User: What surface does this 69-residue minibinder cover on its target, a GIY-YIG domain-containing protein from Flavobacteriaceae?

Target: MKDANIASASKTKTYNKVQKEIKKWMRKNSFLITKNARWYVGITNDPSRRKREHKNKNNIQCLYWKTWNMKSVRLSLALETHFHNKGLLDKDLKGGYDRKTSKHIYVYKKFPTLINKLK

Starting binder: STEEELETLMILADKIMEILEYGEDPEAPEAFRAFINDEVRSTLIRIKRALHQAIAEKQAEVEAEEEAQ

This is the structural model for those sequences.
């Protein structure tokens, strides 16, 4: 019997609601220009731990951090993939190995550091 | 809180970064790009550098408070 993970995630109210809320969050927190590459979307089973991991293991200060409970690993994975395909990704991030239990999706705006050259 | 102060400084620096990026964007209004001339750009960069210094100092305060617990 086919798993009723029903339904492609893109057909659920939760997926569509959270997708729209993430886009709204990005627009709200973009002053003059909204660039997908300035934002990151990820999934986690523990948002507070993951935010600390980004700080401690990836040296990332997560600006405009926001999370949503998708209540489903399948929905979290699908929506993360959607946003990664649109460029909301980052390379070589450490941590996040519990993807099989990750029911939360999160977003943050990437913050340039003093180590990077100013543009 | 110290962490809220850090976030405020980061938000200000991010806004200045957007102004600098938009001033270089060919889709931005020509009047805006012209306003962001060399003098204005240099001033914004100086402000951004001061903000990054303040951010670094505030980050150290946040870390010190976390270690004290």
């Amino acid at each position: 019997m086919k798993d009723a993970n029903i339904a492609s995630a893109s057909k659920t109210k939760t997926y569509n609601k959270v997708q729209k809320e993430i886009k709204k969050w990005m627009r709200k927190n973009s002053f003059l220009i909204t660039k997908n590459a300035r934002w990151y979307v990820g999934i986690t089973n523990d948002p507070s731990r993951r935010k600390r991991e980004h700080k401690n293991k990836n040296n990332i200060q997560c600006l405009y951090w926001k999370t949503w409970n998708m209540k489903s690993v399948r929905l979290s994975l699908a929506l993360e993939t959607h946003f990664h395909n649109k460029g909301l990704l980052d390379k070589d991030l450490k941590g996040g190995y519990d993807r099989k239990t990750s029911k939360h999706i999160y977003v943050y705006k990437k913050f340039p550091t003093l180590i990077n050259k100013l543009k | 809180s110290t962490e809220e102060e850090l976030e405020t400084l980061m938000i200000l620096a991010d806004k200045i970064m957007e102004i600098l990026e938009y001033g270089e964007d060919p889709e931005a209004p020509e009047a805006f790009r012209a306003f962001i001339n060399d003098e204005v750009r240099s001033t914004l960069i100086r402000i951004k550098r001061a903000l990054h210094q303040a951010i670094a100092e505030k980050q150290a305060e946040v870390e010190a408070e976390e270690e004290a617990q």

Advisor: Mostly loops. The binder's first helix lies across the target's Phe31, Leu32, Leu63 and Phe111, with acidic side chains meeting the target's Arg38 and Lys109. Its third helix also reaches Phe111. All structures and binding effects here are computed, not measured. Each variant is compared with the template, the best design so far.

User: Binder Ile11 rests on target Tyr64, binder Glu21 pairs with target Arg38, and binder Arg49 has no steady partner. Would Ile11→Val + Glu21→Asp + Arg49→Ser improve the binder?

Advisor: Probably not; predicted binding looks unchanged, and the template stays. Val11 only grazes the target's Leu63 and Tyr64, but Asp21 keeps the salt bridge, suggesting a shorter acid suffices there.

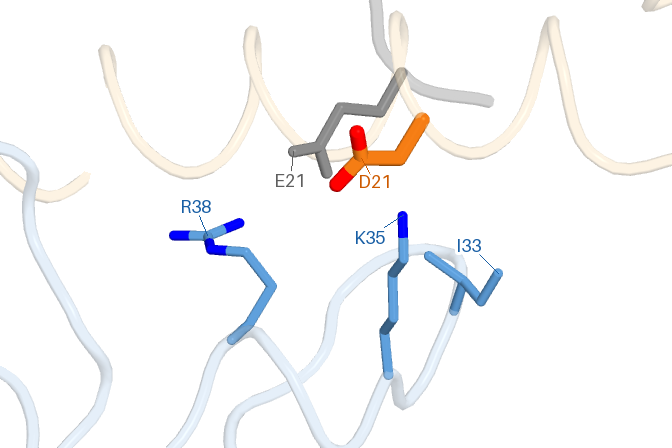
Glu21→Asp near target Ile33, Lys35 and Arg38, with the old side chain gray, the new one orange and target residues blue. Throughout, dashed lines are the polar contacts of just the one model drawn; the text goes by what most predictions agree on, which may be fewer bonds.

User: Binder Glu18 hydrogen-bonds to the target backbone at Phe31, Leu32 and Ile33 and pairs with Lys109; binder Leu20 has no lasting contact. Does Glu18→Pro + Leu20→Ile make it stick better?

Advisor: No, predicted binding worsens. Pro18 merely touches target Leu32, and the binder shifts, losing the bridge from its Glu21 to target Arg38. Proline lacks the carboxylate and may also distort the helix.

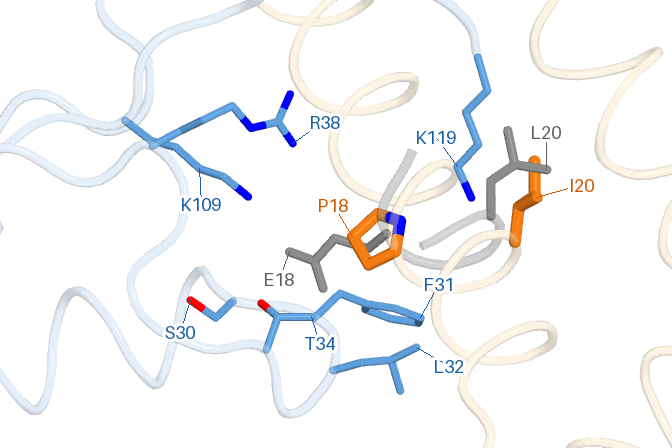
Glu18→Pro + Leu20→Ile near target Phe31, Leu32 and Lys109.

User: Binder His52 and Ile55 sit against target Phe111, His52 also against Leu114, while binder Arg49 is free. Is Arg49→Lys + His52→Leu + Ile55→Ser stronger or weaker?

Advisor: Much weaker, by prediction, with no reliable bound arrangement. Small, polar serine may cover Phe111 poorly, but no single replacement can be blamed.

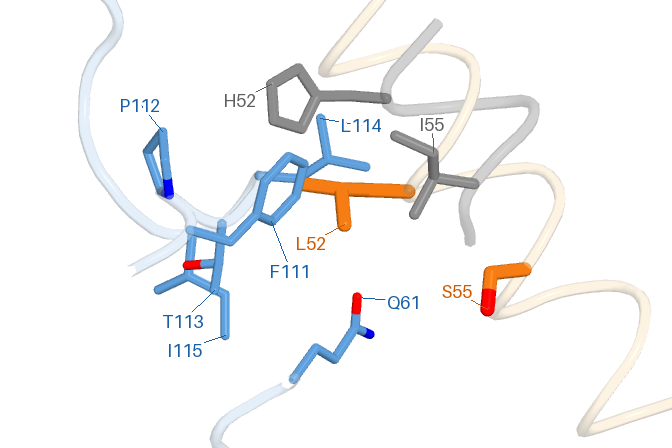
His52→Leu + Ile55→Ser laid onto the template's pose, near target Phe111 and Leu114.

User: Binder Asp14 bridges target Arg38 and Lys109. Binder Glu7 brushes target Leu63 and Tyr64, and binder Phe32 brushes target Leu32. Does Glu7→Ile + Asp14→Val + Phe32→Glu cost anything?

Advisor: Yes, modelled binding falls. Ile7 reaches target Gln61 and Val14 touches target Lys109 and Phe111, but position 14's salt bridges vanish, as do some of binder Glu18's backbone bonds. Leaving that positive patch less well compensated is a likely cause.

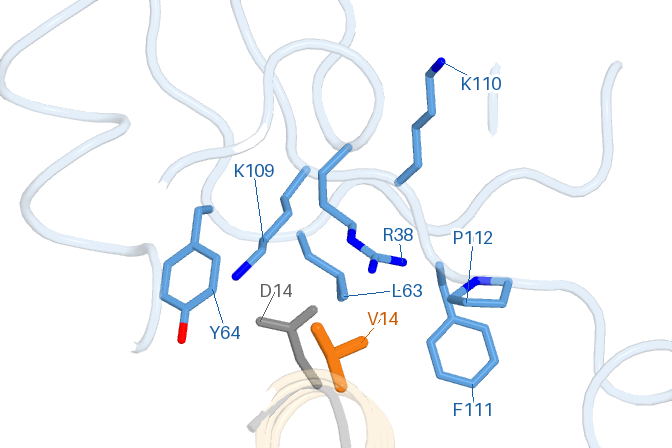
Asp14→Val near target Arg38, Lys109 and Phe111.

User: Binder Glu18 holds the target's Phe31 loop and Lys109, Glu21 pairs with target Arg38, and Leu20 is unengaged. Would Glu18→Asp + Leu20→Tyr + Glu21→Asn leave binding unaffected?

Advisor: No, it is predicted to drop. Asp18 bridges target Arg38 and Lys109 but makes no backbone bonds, and neutral Asn21 only skims target Ile33. Either loss could matter; Tyr20 finds no partner.

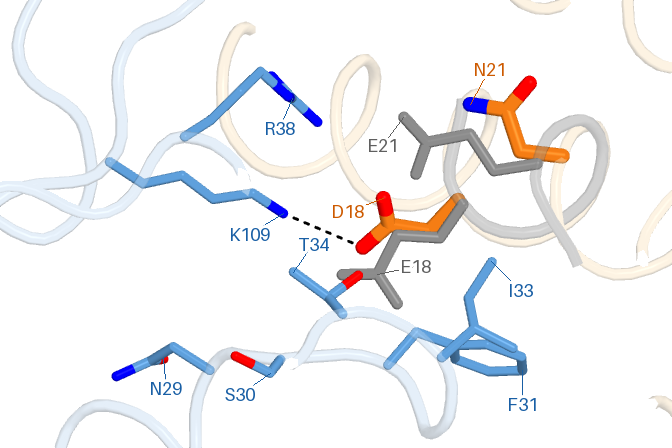
Glu18→Asp + Glu21→Asn near target Phe31, Ile33, Arg38 and Lys109.

User: In the binder's third helix, Ser42 has no partner, Lys48 leans on target Leu118, and Glu63 grazes target Lys55. Is Ser42→Gly + Lys48→Leu + Glu63→Asn favourable?

Advisor: Yes, the prediction improves, and this becomes the template. Leu48 offers Leu118 a nonpolar neighbour, and Asn63 hydrogen-bonds to Lys55. Binder Met10 and Gln59 now touch target Ile60, with Gln59 also bonding to the backbone of target Gln61. The third helix seems better seated, though the credit cannot be divided.

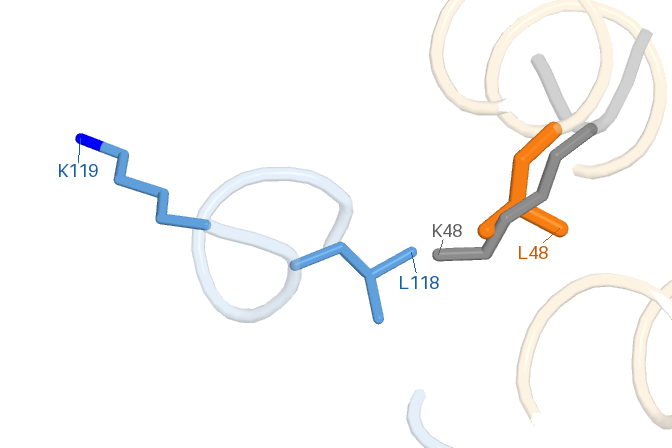
Lys48→Leu near target Leu118 and Lys119.

User: Binder Met10 nestles among target Ile60, Gln61, Leu63 and Phe111, and binder Ile19 meets target Phe31 and Leu32. Would Met10→Gly + Ile19→Val help?

Advisor: Probably not; the model looks worse. Gly10 hardly reaches the target, Val19 loses Phe31, and the hydrogen bonds from binder Gln59 and Asn63 disappear. Removing methionine plausibly leaves a hydrophobic gap, and glycine favours helices poorly.

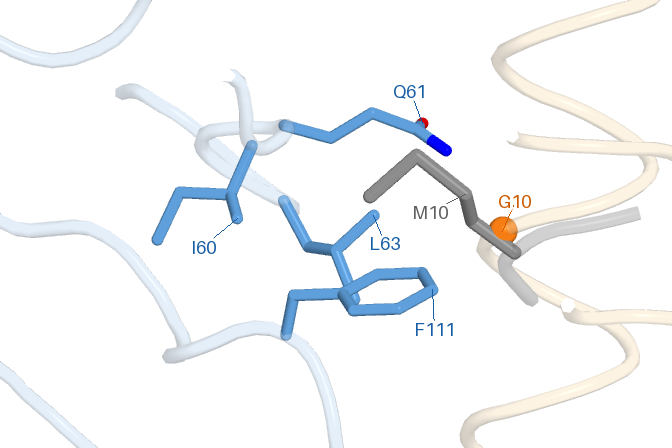
Met10→Gly near target Ile60, Gln61, Leu63 and Phe111.

User: Binder Lys15 lies on target Phe31, Glu18 grips that loop and Lys109, and Tyr22 covers target Leu32 and Ile33. Does Lys15→Met + Glu18→Ser + Tyr22→Glu tighten binding?

Advisor: No, binding is expected to weaken. Met15 and Glu22 keep the same neighbours, while Ser18 retains only contact with Phe31. Serine is uncharged and probably too short to supply the lost polar bonds.

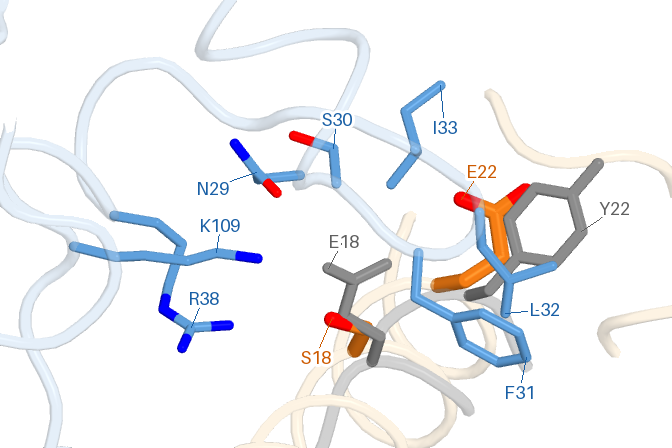
Glu18→Ser + Tyr22→Glu near target Phe31, Leu32, Ile33 and Lys109.

User: Binder Ile11 touches target Tyr64, while Lys15 and Glu18 engage the target's Phe31 loop. Would you call Ile11→His + Lys15→Leu + Glu18→Asn stronger or weaker?

Advisor: Weaker, in the prediction. His11 and Leu15 keep their partners. Asn18 hydrogen-bonds to target Arg38 but gives up the backbone bonds and the Lys109 bridge, so a neutral amide seems a poor stand-in for an acid.

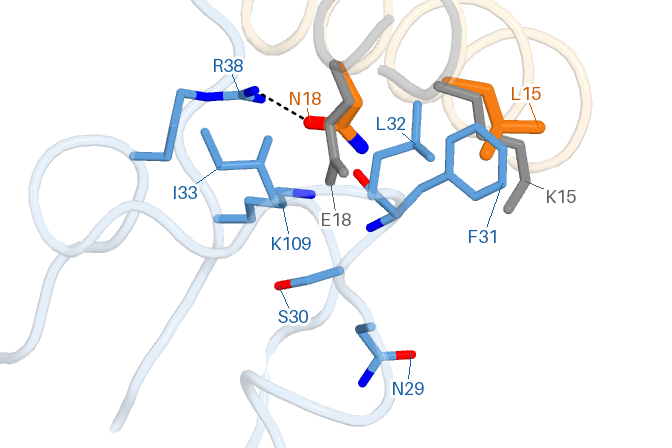
Glu18→Asn + Lys15→Leu near target Phe31, Arg38 and Lys109.

User: Binder Leu6 touches target Gln61, Met10 fills the space by target Leu63 and Phe111, and Asp14 bridges target Arg38 and Lys109. Is there a price for Leu6→Phe + Met10→Pro + Asp14→Glu?

Advisor: Yes, a large predicted loss. Glu14 keeps the bridges, but Phe6 and Pro10 make only glancing contact, and binder Gln59 releases the target's Ile60 and Gln61. Proline is the likeliest culprit, removing packing and disturbing the helix.

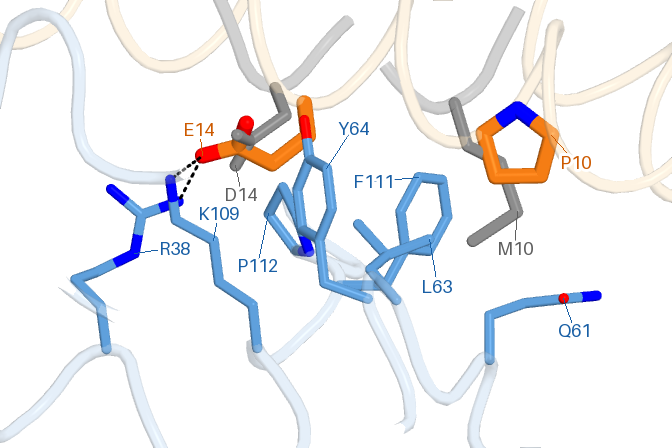
Asp14→Glu + Met10→Pro near target Arg38, Leu63, Lys109 and Phe111.

User: Binder Glu18 pairs with target Lys109, Arg49 now touches target Ile115, and Gln59 bonds to target Gln61's backbone. Is binding indifferent to Glu18→Arg + Arg49→Leu + Gln59→His?

Advisor: No, predicted binding drops sharply, and no convincing complex emerges. Arginine at 18 would face the target's positive Arg38 and Lys109, so repulsion is plausible, although the other replacements may contribute.

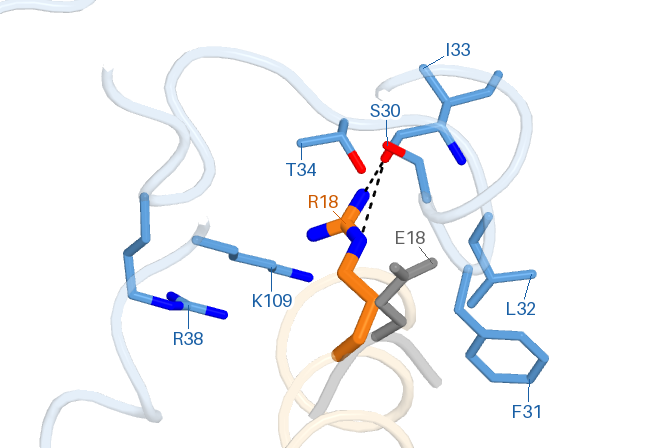
Glu18→Arg near target Phe31, Arg38 and Lys109.

User: Binder Met17 contacts target Phe111, Pro112 and Leu118, Glu7 skims target Gln61 and Leu63, and Glu24 has no partner. Is Glu7→Gln + Met17→Ala + Glu24→Lys favourable?

Advisor: It is predicted to be neutral, so the template stands. Ala17 keeps only Pro112, suggesting that methionine's bulk is dispensable here. Gln7 and Lys24 remain peripheral.

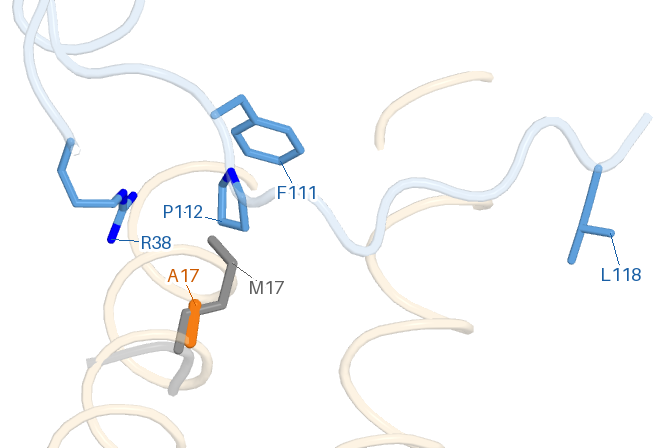
Met17→Ala near target Phe111, Pro112 and Leu118.

User: Binder Ala13 sits against target Phe111, and Tyr22 against target Leu32 and Ile33. Would Ala13→Lys + Tyr22→Trp make a better binder?

Advisor: Probably not; computed binding is worse. Both larger residues keep the same partners, so the contacts do not explain the decline.

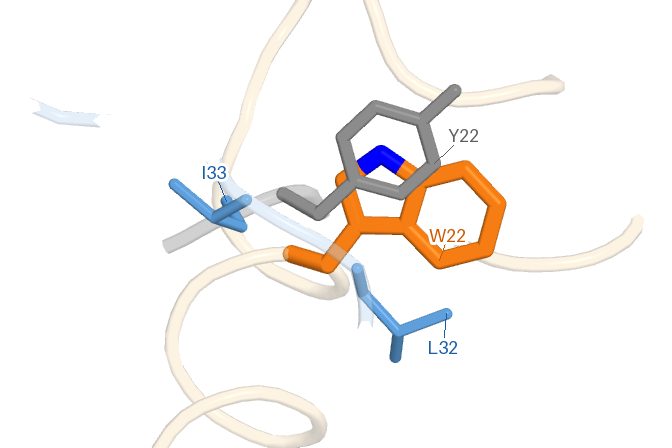
Tyr22→Trp near target Leu32 and Ile33.

User: Binder Lys15 rests on target Phe31, and Met17 on target Phe111, Pro112 and Leu118. Does Lys15→Val + Met17→Phe improve the grip?

Advisor: No, predicted binding stays roughly level, and neither is kept. Val15 still meets Phe31, while Phe17 touches target Arg38, Pro112 and Leu114. Binder Asp25 gains a bridge to target Lys35, but binder Glu18 loses its bond to target Ile33. These shifts may cancel.

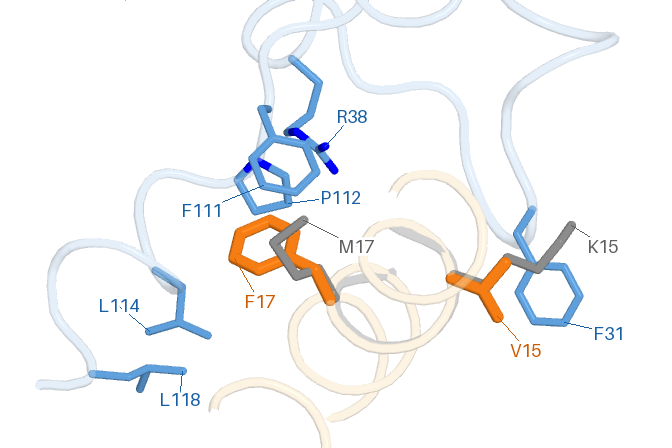
Met17→Phe + Lys15→Val near target Phe31, Arg38, Pro112 and Leu114.

User: Binder Glu3 grazes target Gln61, Gln59 bonds to that residue's backbone, and Glu18 holds the target's Phe31 loop and Lys109. Stronger or weaker with Glu3→Gln + Glu18→Phe + Gln59→Leu?

Advisor: Far weaker, as modelled, with no dependable placement on the target. Phenylalanine and leucine side chains cannot make the hydrogen bonds they replace, which probably undermines both sites.

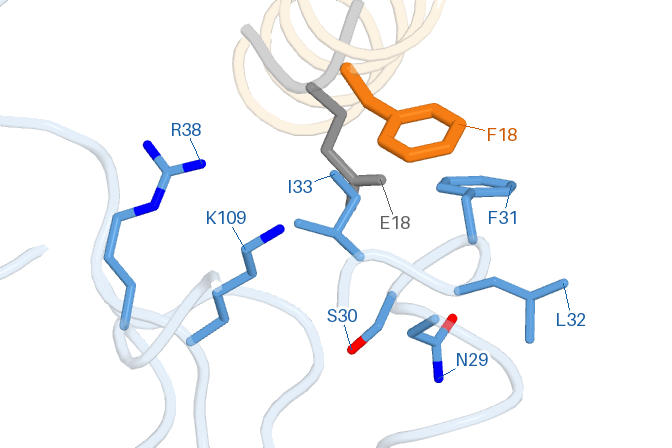
Glu18→Phe near target Phe31, Leu32, Ile33 and Lys109.

User: Binder Glu18 binds the target's Phe31 loop and Lys109, Glu21 pairs with target Arg38, and His52 touches target Phe111. Does Glu18→Asp + Glu21→Asp + His52→Leu cost any binding?

Advisor: No, predicted binding rises, making this the template. Asp18 bridges target Arg38 and Lys109 and keeps the Phe31 backbone bond. Asp21 bridges target Lys35 and Arg38, and Leu52 spreads over target Phe111, Pro112 and Leu118. Asp18 and Leu52 each appeared in weaker variants, so context evidently matters: here position 21 stays acidic and Ile55 remains.

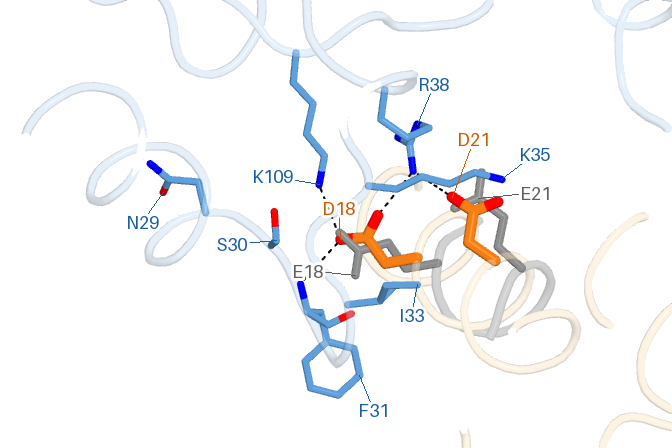
Glu18→Asp + Glu21→Asp near target Phe31, Lys35, Arg38 and Lys109.

User: Binder Met17 now touches target Phe111 and Pro112, and Ile55 touches Phe111. Would Met17→Gln + Ile55→Thr leave binding as it is?

Advisor: No, it is predicted to rise, and both enter the template. Gln17 lies against target Arg38 and Pro112, Thr55 keeps Phe111, and binder Leu52 adds target Thr113. Glutamine may suit the charged neighbourhood, while threonine, unlike serine, retains a methyl group for packing.

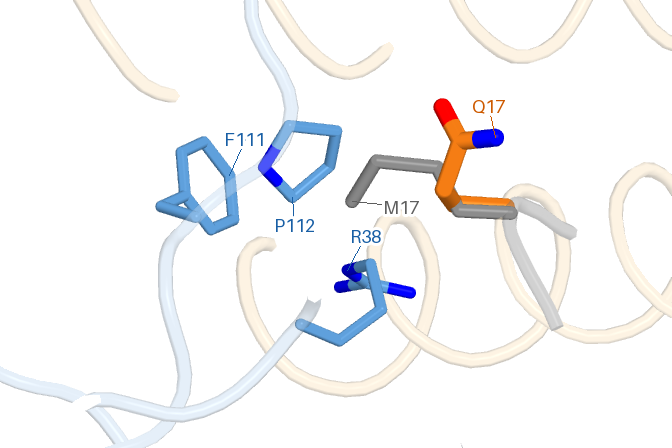
Met17→Gln near target Arg38, Phe111 and Pro112.

User: Binder Leu6 rests on target Gln61, and Asp14 bridges target Arg38 and Lys109. Is Leu6→Lys + Asp14→Tyr a favourable change?

Advisor: No, the prediction is unfavourable. Lys6 hydrogen-bonds to Gln61, and Tyr14 lies across target Leu63, Tyr64 and Lys109 through Pro112, bonding to Lys109's backbone. Yet position 14's salt bridges go, along with binder Asp18's bridge to Arg38. Broader contact apparently cannot replace charge pairing here.

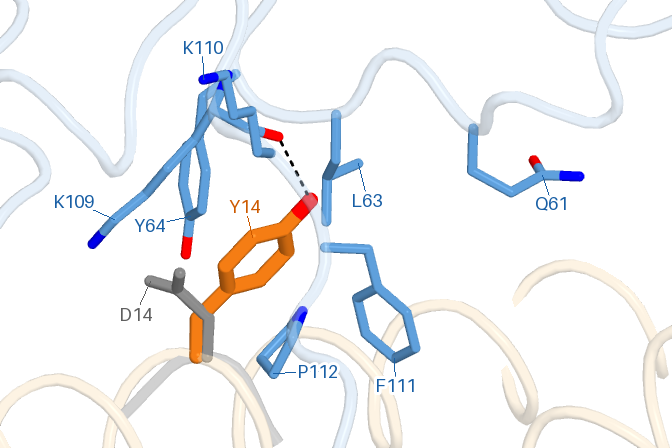
Asp14→Tyr near target Leu63, Tyr64, Lys109 and Phe111.

User: Which design comes out best, and what does this target want?

Advisor: The best carries Met17→Gln + Glu18→Asp + Glu21→Asp + Ser42→Gly + Lys48→Leu + His52→Leu + Ile55→Thr + Glu63→Asn. It has a confidently modelled interface and is predicted to bind far better than the start.

Final binder: STEEELETLMILADKIQDILDYGEDPEAPEAFRAFINDEVRGTLIRILRALLQATAEKQAEVNAEEEAQ

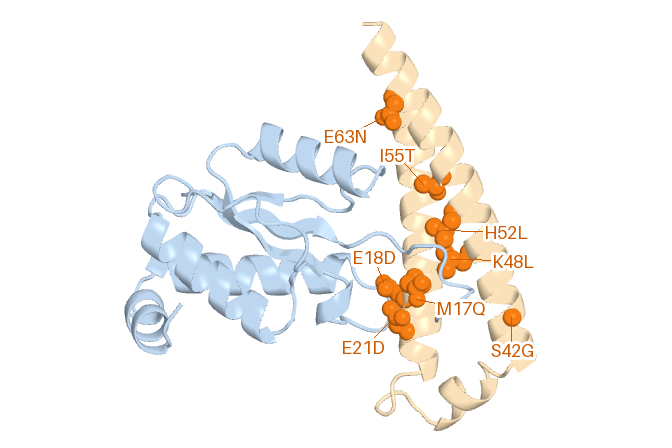
The whole final complex, target pale blue and binder pale orange, with side chains that differ from the start as orange spheres.

The predictions favour acids at binder positions 14, 18 and 21, facing the target's Lys35, Arg38 and Lys109. They also favour nonpolar cover for target Phe111 and its neighbours from binder Met10, Ala13 and Leu52, helped by Thr55. Binder Ile19 and Tyr22 cover the target's Phe31 loop, while Gln59 and Asn63 supply hydrogen bonds to target Gln61 and Lys55. Binder position 17 tolerates varied side chains, with glutamine in the best design.

Because replacements always come in combination, individual roles remain inferences. Still, the predictions argue against neutral or positive residues at binder position 18, losing the acid at 14, removing the bulk at 10, and putting proline in the first helix.